# Reading a nanobody interface, mutation by mutation

The target, a secretion system C-terminal sorting domain-containing protein from Ignavibacteriota: MSQVRRLKQIDFDGTFSYSNEVGVDYKVPVSYSLEQNFPNPFNPETEISFSLAKSDNVTLKVYNILGSEVATLVNEFLEAGKHTIKFNASDLTSGVYLYTIKSGNFTATRKMILMK

The starting binder, a nanobody (VHH): QVQLVESGGGSVQAGGSLRLSCAASGSTGRPRINAWFRQAPGKGREGVAVILDTTEYADAVKGRFTISQDNAKNTLYLQMNSLKPEDTAMYYCAAIFLDSDGDVPSNNFIYQYWGQGTQVTVSS

A model of the two together, with the target as the first chain:
Amino acid sequence: MSQVRRLKQIDFDGTFSYSNEVGVDYKVPVSYSLEQNFPNPFNPETEISFSLAKSDNVTLKVYNILGSEVATLVNEFLEAGKHTIKFNASDLTSGVYLYTIKSGNFTATRKMILMK
Amino acid sequence: QVQLVESGGGSVQAGGSLRLSCAASGSTGRPRINAWFRQAPGKGREGVAVILDTTEYADAVKGRFTISQDNAKNTLYLQMNSLKPEDTAMYYCAAIFLDSDGDVPSNNFIYQYWGQGTQVTVSS
Repeated sequence: MSQVRRLKQIDFDGTFSYSNEVGVDYKVPVSYSLEQNFPNPFNPETEISFSLAKSDNVTLKVYNILGSEVATLVNEFLEAGKHTIKFNASDLTSGVYLYTIKSGNFTATRKMILMK
Repeated sequence: QVQLVESGGGSVQAGGSLRLSCAASGSTGRPRINAWFRQAPGKGREGVAVILDTTEYADAVKGRFTISQDNAKNTLYLQMNSLKPEDTAMYYCAAIFLDSDGDVPSNNFIYQYWGQGTQVTVSS
């Protein structure tokens, strides 16, 4: 569904009210996703975007390819909708890294390439 | 259905060598086997060697272990030389979905496919 809609409620007496409008269009269900970081390869900054179908506690963690956690980018409650997180890897060596999101039962992992 | 199967483990004296192999059973097109992990009793599972765009080794094994792939056979190898008692562990091969699909099944660990493990025991 590519259509964007705002909920509108009209009371009997001709008055109406709106649902609170947020930066996310809840009239069209947002599905869970984790996007490829951009730029990729990156040096040393990149952005990671993801979408949440439901508000929940979210973790977004970065691992080296040996499986060791090297950063936690998100560990907090986030509202449903799209989110973008900046990541600065100045303290990491060049190489391949993995980022994993968890929100309720949703998890996803993607790789990113740091080229200093 | 994909199963990863390790082989080549065993007992060896310190200073010895072993070569581990990992093969996938089942259809082609599954994730490529790309990693070795190990777990000693009472410890967490740790990465040993990984091929993923680059090759990386744990510091404890650099210069002694060599990871390699035979992509035609979808087989992963770990050559372990100059073995030490500290290398005693269950060794697992693993694979990860890392292509642009991004929609990898949920779990708390980034490697989704694992073998049953092969025991390596290094005596003093």

The site spans target strands carrying Y63, V96, L98 and T107 to K111, together with the loop at I65 to G67. The binder reaches it through CDR2 and CDR3. Residues are numbered sequentially along each chain, without an antibody scheme. Every structure and binding effect here is computed, not measured.

Each design mutates the running best, initially the starting binder, and is compared with it.

## CDR2 and CDR3 across the target's strands

What does Y57F+I110D do? The modelled interaction gets much weaker. Binder Y57 only grazes target L66, while I110 rests on target Y63 and L98. The design has no reliable pose, but burying a charged aspartate against those side chains is plausibly costly.

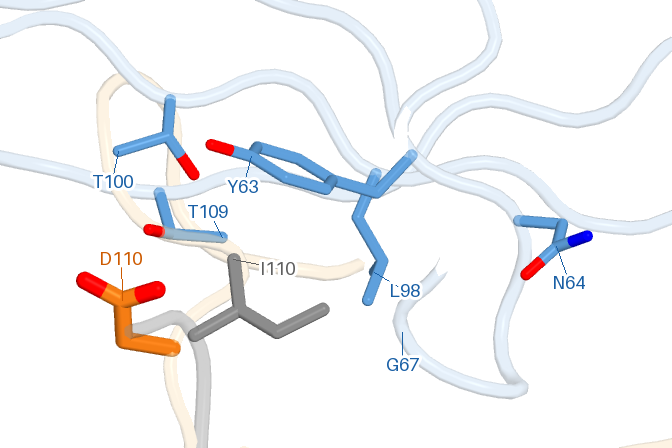
I110D on the earlier pose, near target Y63 and L98, with the old side chain gray, the new one orange and target residues blue. The close-ups each come from a single predicted structure, whose polar contacts are dashed; only those that persist from model to model count as bonds in the text.

How does L52G+I110V fare? It ranks far lower, with no dependable pose. Binder L52 covers target I65 and V96. Glycine removes that side chain and valine shortens I110, so both mutations may leave hydrophobic surface uncovered.

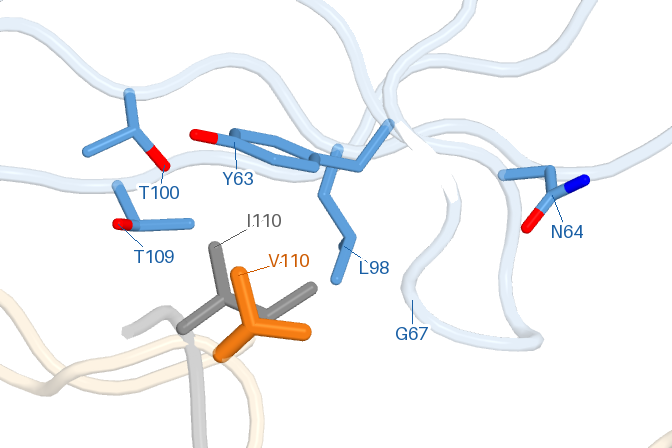
I110V near target Y63 and L98.

What follows from D53Y+G102R? It is predicted to weaken binding. Binder D53 lies against target V96 and forms a salt bridge with K111, whereas G102 skims target A108 to R110. Tyrosine cannot supply that charge pairing, though the uncertain pose leaves the cause open.

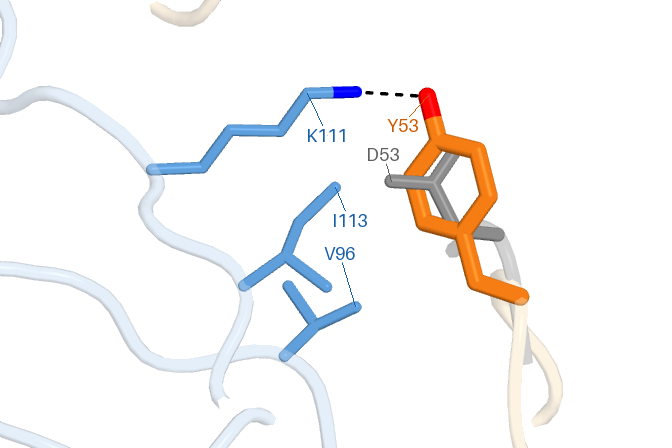
D53Y near target V96 and K111.

What about S100D+Y111G? The pair is predicted to be severely damaging. Binder S100 hydrogen-bonds through its backbone to target R110, and Y111 to the backbone of target I65. No trustworthy pose emerges, but glycine lacks the side chain for the latter bond.

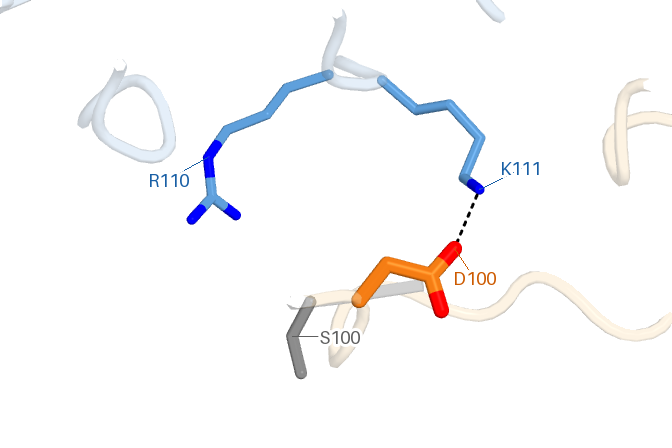
S100D near target R110 and K111.

How does L52I+D101F compare? It ranks lower. Isoleucine branches closer to the backbone than binder L52, which may alter the fit on target I65 and V96. Phenylalanine removes the charge of binder D101, which brushes target R110. Without a settled pose, either could be responsible.

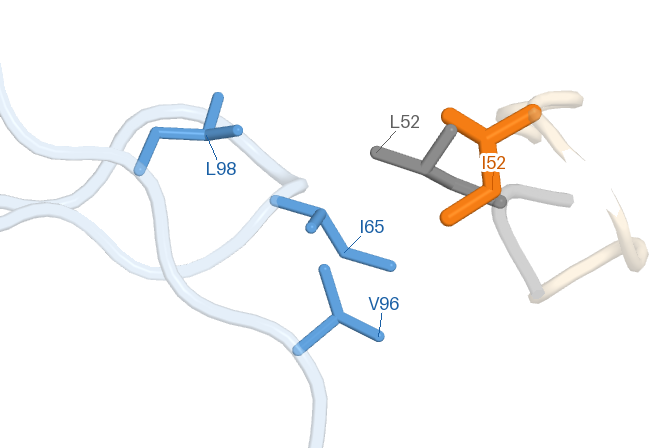
L52I near target I65, V96 and L98.

What happens with I96Y+I110L? The modelled interaction gets weaker, and its geometry is uncertain. Binder I96 hardly reaches target L98 and T109, and tyrosine adds considerable bulk there. Leucine keeps position 110 hydrophobic but reshapes the side chain facing target Y63 and L98.

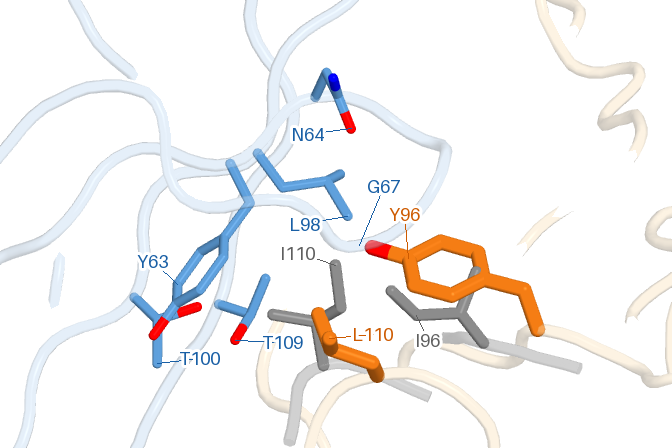
I110L and I96Y near target Y63, L98 and T109.

Where does Y57V+S106R land? It ranks below the running best, without a reliable pose. Binder Y57 makes only glancing contact with target L66, and S106 sits against target T107. A long, positive arginine might fit poorly near target K102, although that is conjecture.

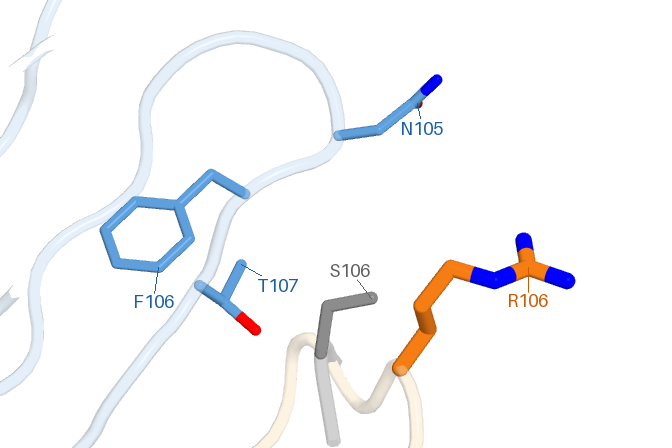
S106R on the earlier pose, near target N105, F106 and T107.

What is the effect of G102P+I110Y? It is predicted to be damaging. Proline restricts the binder's backbone beside target A108 to R110, and tyrosine enlarges the residue lying on target Y63 and L98. The model cannot place the binder firmly enough to separate these effects.

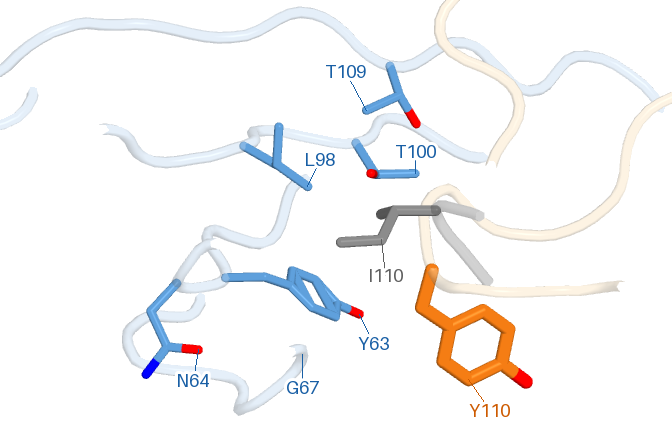
I110Y near target Y63 and L98.

What does I96L+D103Y bring? It is predicted to strengthen binding and becomes the running best. Binder L96 now sits against target L98, which isoleucine scarcely reached. Binder D103 had no lasting contact, but Y103 lies against target L34, A108 and R110, hydrogen-bonding to R110 and the L34 backbone. Tyrosine suits such a mixed surface, offering both a ring and a hydroxyl, though either mutation may drive the gain.

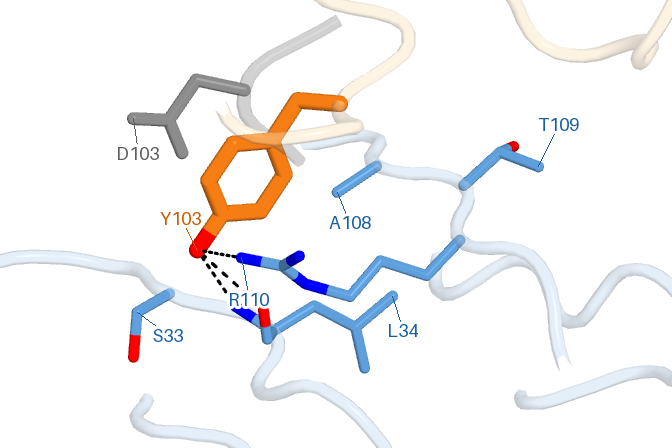
D103Y near target L34, A108 and R110.

## The CDR2 side of the interface

With I96L+D103Y in place, how does D53Q+E56H fare? It is predicted to weaken binding and yields no firm pose. Binder D53 pairs with target K111, and E56 leans on target I65. Both mutations remove a negative charge, and losing the salt bridge is a plausible cost.

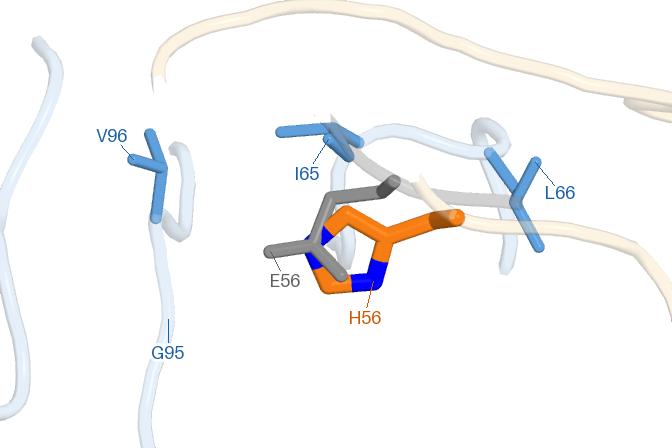
E56H near target I65, L66 and V96.

And D53E+E56Y at the same positions? This is predicted to be tolerated, ranking about level, so the running best stays. Binder E53 keeps the salt bridge to target K111 but gives up the packing on V96, while Y56 covers both target I65 and V96. Binder D101 loses its backbone hydrogen bond to target R110. Gains and losses may cancel, and the result fits a preference for an acid at position 53.

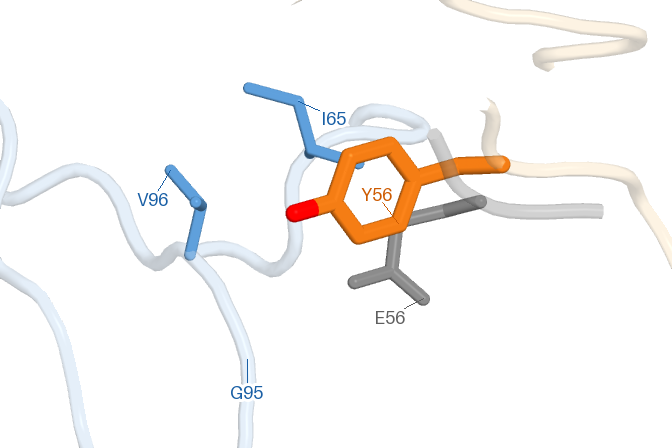
E56Y near target I65 and V96.

What comes of V50Q+I110Y? The modelled interaction gets far weaker, leaving no credible pose. Binder V50 nestles against target I65 and L66, nonpolar neighbours that offer little to a glutamine amide. Tyrosine again adds bulk opposite target Y63 and L98, so blame cannot be assigned.

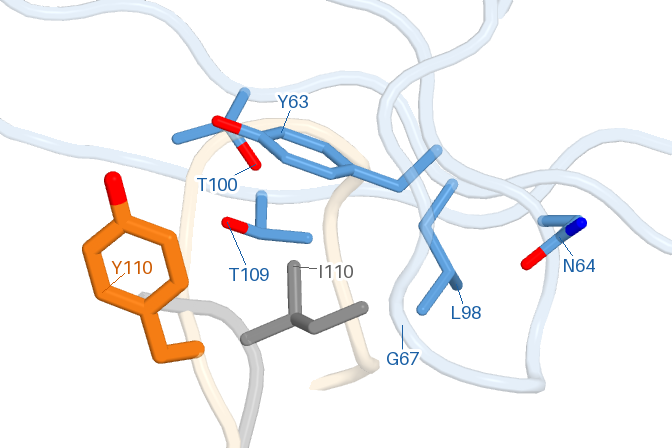
I110Y on the earlier pose, near target Y63 and L98.

How does V50Y+N107L rank? It falls far below the running best. Binder N107 only brushes target T107, while V50 is already seated on target I65 and L66. Crowding by the tyrosine ring is a reasonable guess, with no dependable pose to confirm it.

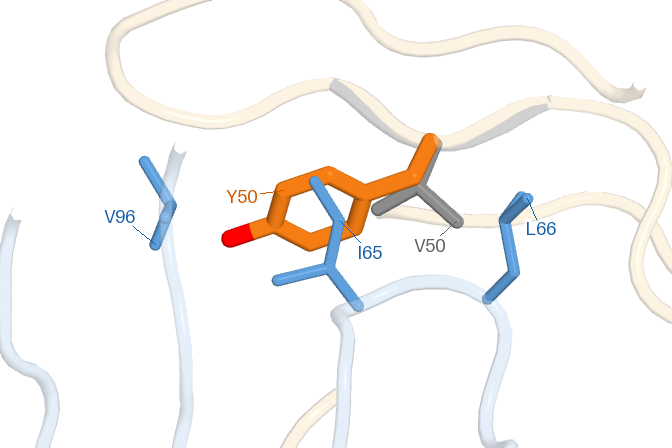
V50Y on the earlier pose, near target I65 and L66.

## CDR3 and the target's loops

What does N107H+Y111M do? It is predicted to weaken binding sharply, and the pose is unresolved. Histidine alters the binder's marginal contact with target T107. Methionine preserves hydrophobic bulk at binder position 111 but has no hydroxyl to offer the target I65 backbone.

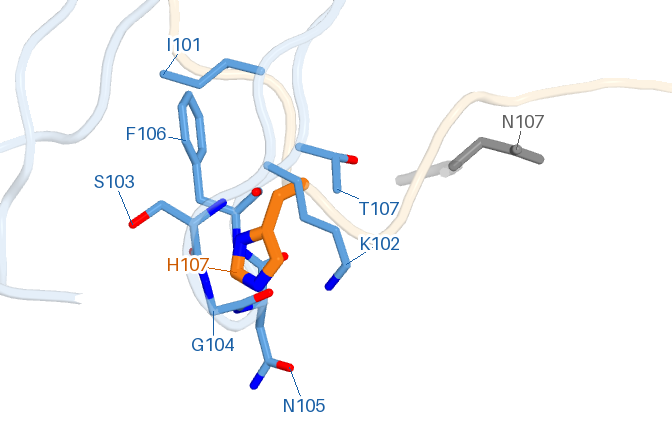
N107H on the earlier pose, near target N105 and T107.

What about G102R+I110P? The pair is predicted to be advantageous and becomes the running best. Binder P110 keeps isoleucine's contacts with target Y63 and L98, and R102 grazes target T107 instead of T109 and R110. The pose shifts: binder F109 gains packing on target Y63 and G67, and Y103 on target N105, while binder D101 loses its backbone bond to target R110. Proline may shape the loop favorably while staying nonpolar. G102R ranked lower earlier alongside D53Y, so its effect cannot be judged from either pair alone.

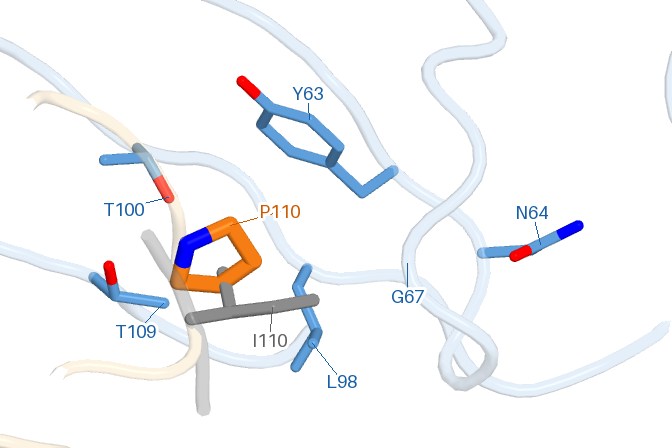
I110P near target Y63 and L98.

On this new background, how does V50F+S100Y fare? It ranks far lower and has no convincing pose. Binder S100 now barely reaches target A108, while V50 still rests on target I65 and L66. Phenylalanine is nonpolar like valine, so size may be the problem at position 50, though S100Y adds bulk too.

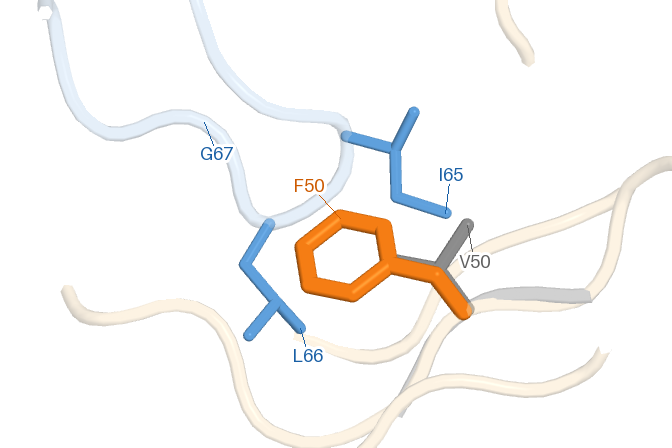
V50F on the earlier pose, near target I65 and L66.

What follows from S106V+Y111F? The modelled interaction gets much weaker. Binder position 106 has no persistent contact before or after. Binder Y111 packs against target I65 and L98 and bonds to the I65 backbone, whereas F111 loses the bond and merely skims both. Binder L52, N108 and F109 also lose packing on target K111, K102 and Y63, respectively. The hydroxyl probably anchors this region, although valine could also disturb the loop.

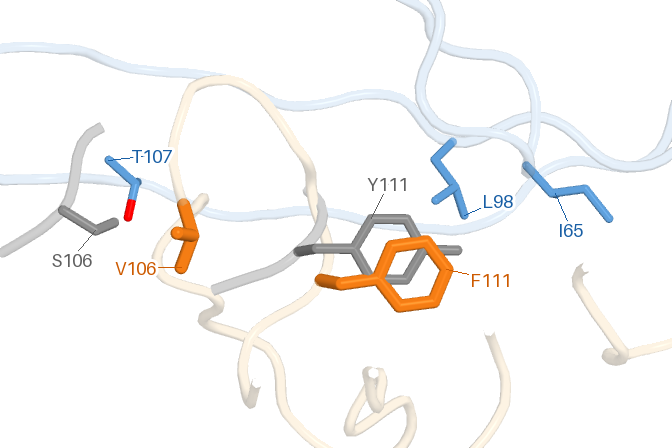
Y111F and S106V near target I65, L98 and T107.

What happens with V104G+S106G? It ranks higher and becomes the running best. Binder V104 hardly touched target T107, but G104 makes a backbone-to-backbone hydrogen bond with target N105. G106, where serine had no stable contact, bonds through its backbone to target K102. Binder R102 gains a backbone pairing with target T107 and N108 packs against target K61, while Y103 leaves target N105. Glycine's flexibility may let the loop lie along the target's backbone.

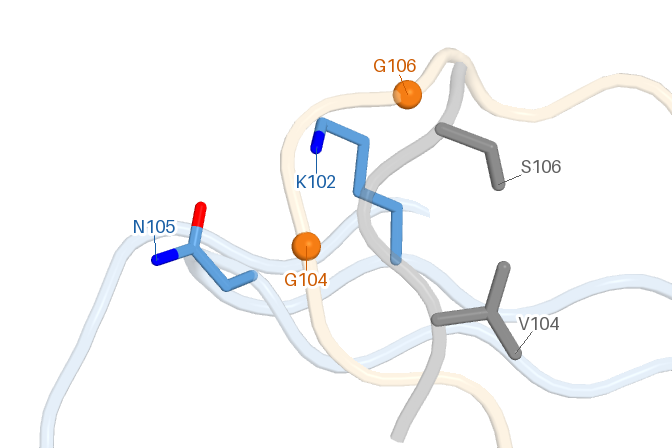
V104G and S106G near target K102 and N105, with the old binder laid onto the new pose.

## What the target wants

The best design overall carries I96L+G102R+D103Y+V104G+S106G+I110P. It ranks far above the starting binder, with a confidently predicted interface.

Its sequence: QVQLVESGGGSVQAGGSLRLSCAASGSTGRPRINAWFRQAPGKGREGVAVILDTTEYADAVKGRFTISQDNAKNTLYLQMNSLKPEDTAMYYCAALFLDSDRYGPGNNFPYQYWGQGTQVTVSS

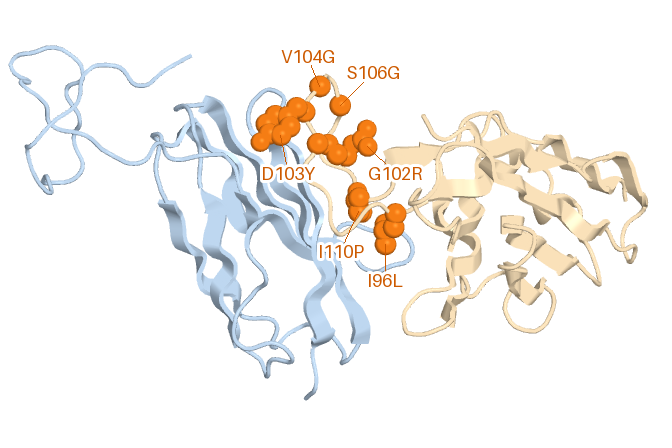
The whole final complex, with the target pale blue, the binder pale orange and side chains that differ from the start as orange spheres.

The predictions favor close nonpolar cover of target Y63, I65, L66 and L98. The binder supplies it with V50, L52, L96, F109 and P110, supported by framework F37. They also favor two polar anchors: an acid at binder position 53 for target K111, and tyrosine at binder position 111 for the target I65 backbone.

Along CDR3, the favored arrangement has glycines at 104 and 106 and backbone hydrogen bonds to target K102, N105 and T107. Binder Y103 provides an aromatic surface, ending up against target Y32 and F106, and binder N108 hydrogen-bonds to target T59 and Y63.

The predictions argue against enlarging binder V50, replacing L52, neutralizing D53, removing the Y111 hydroxyl or putting a larger residue at 106. At position 110, only proline appears in a higher-ranking design, while aspartate, valine, leucine and tyrosine appear in lower-ranking ones. Because the mutations all came in pairs, these preferences remain inferences.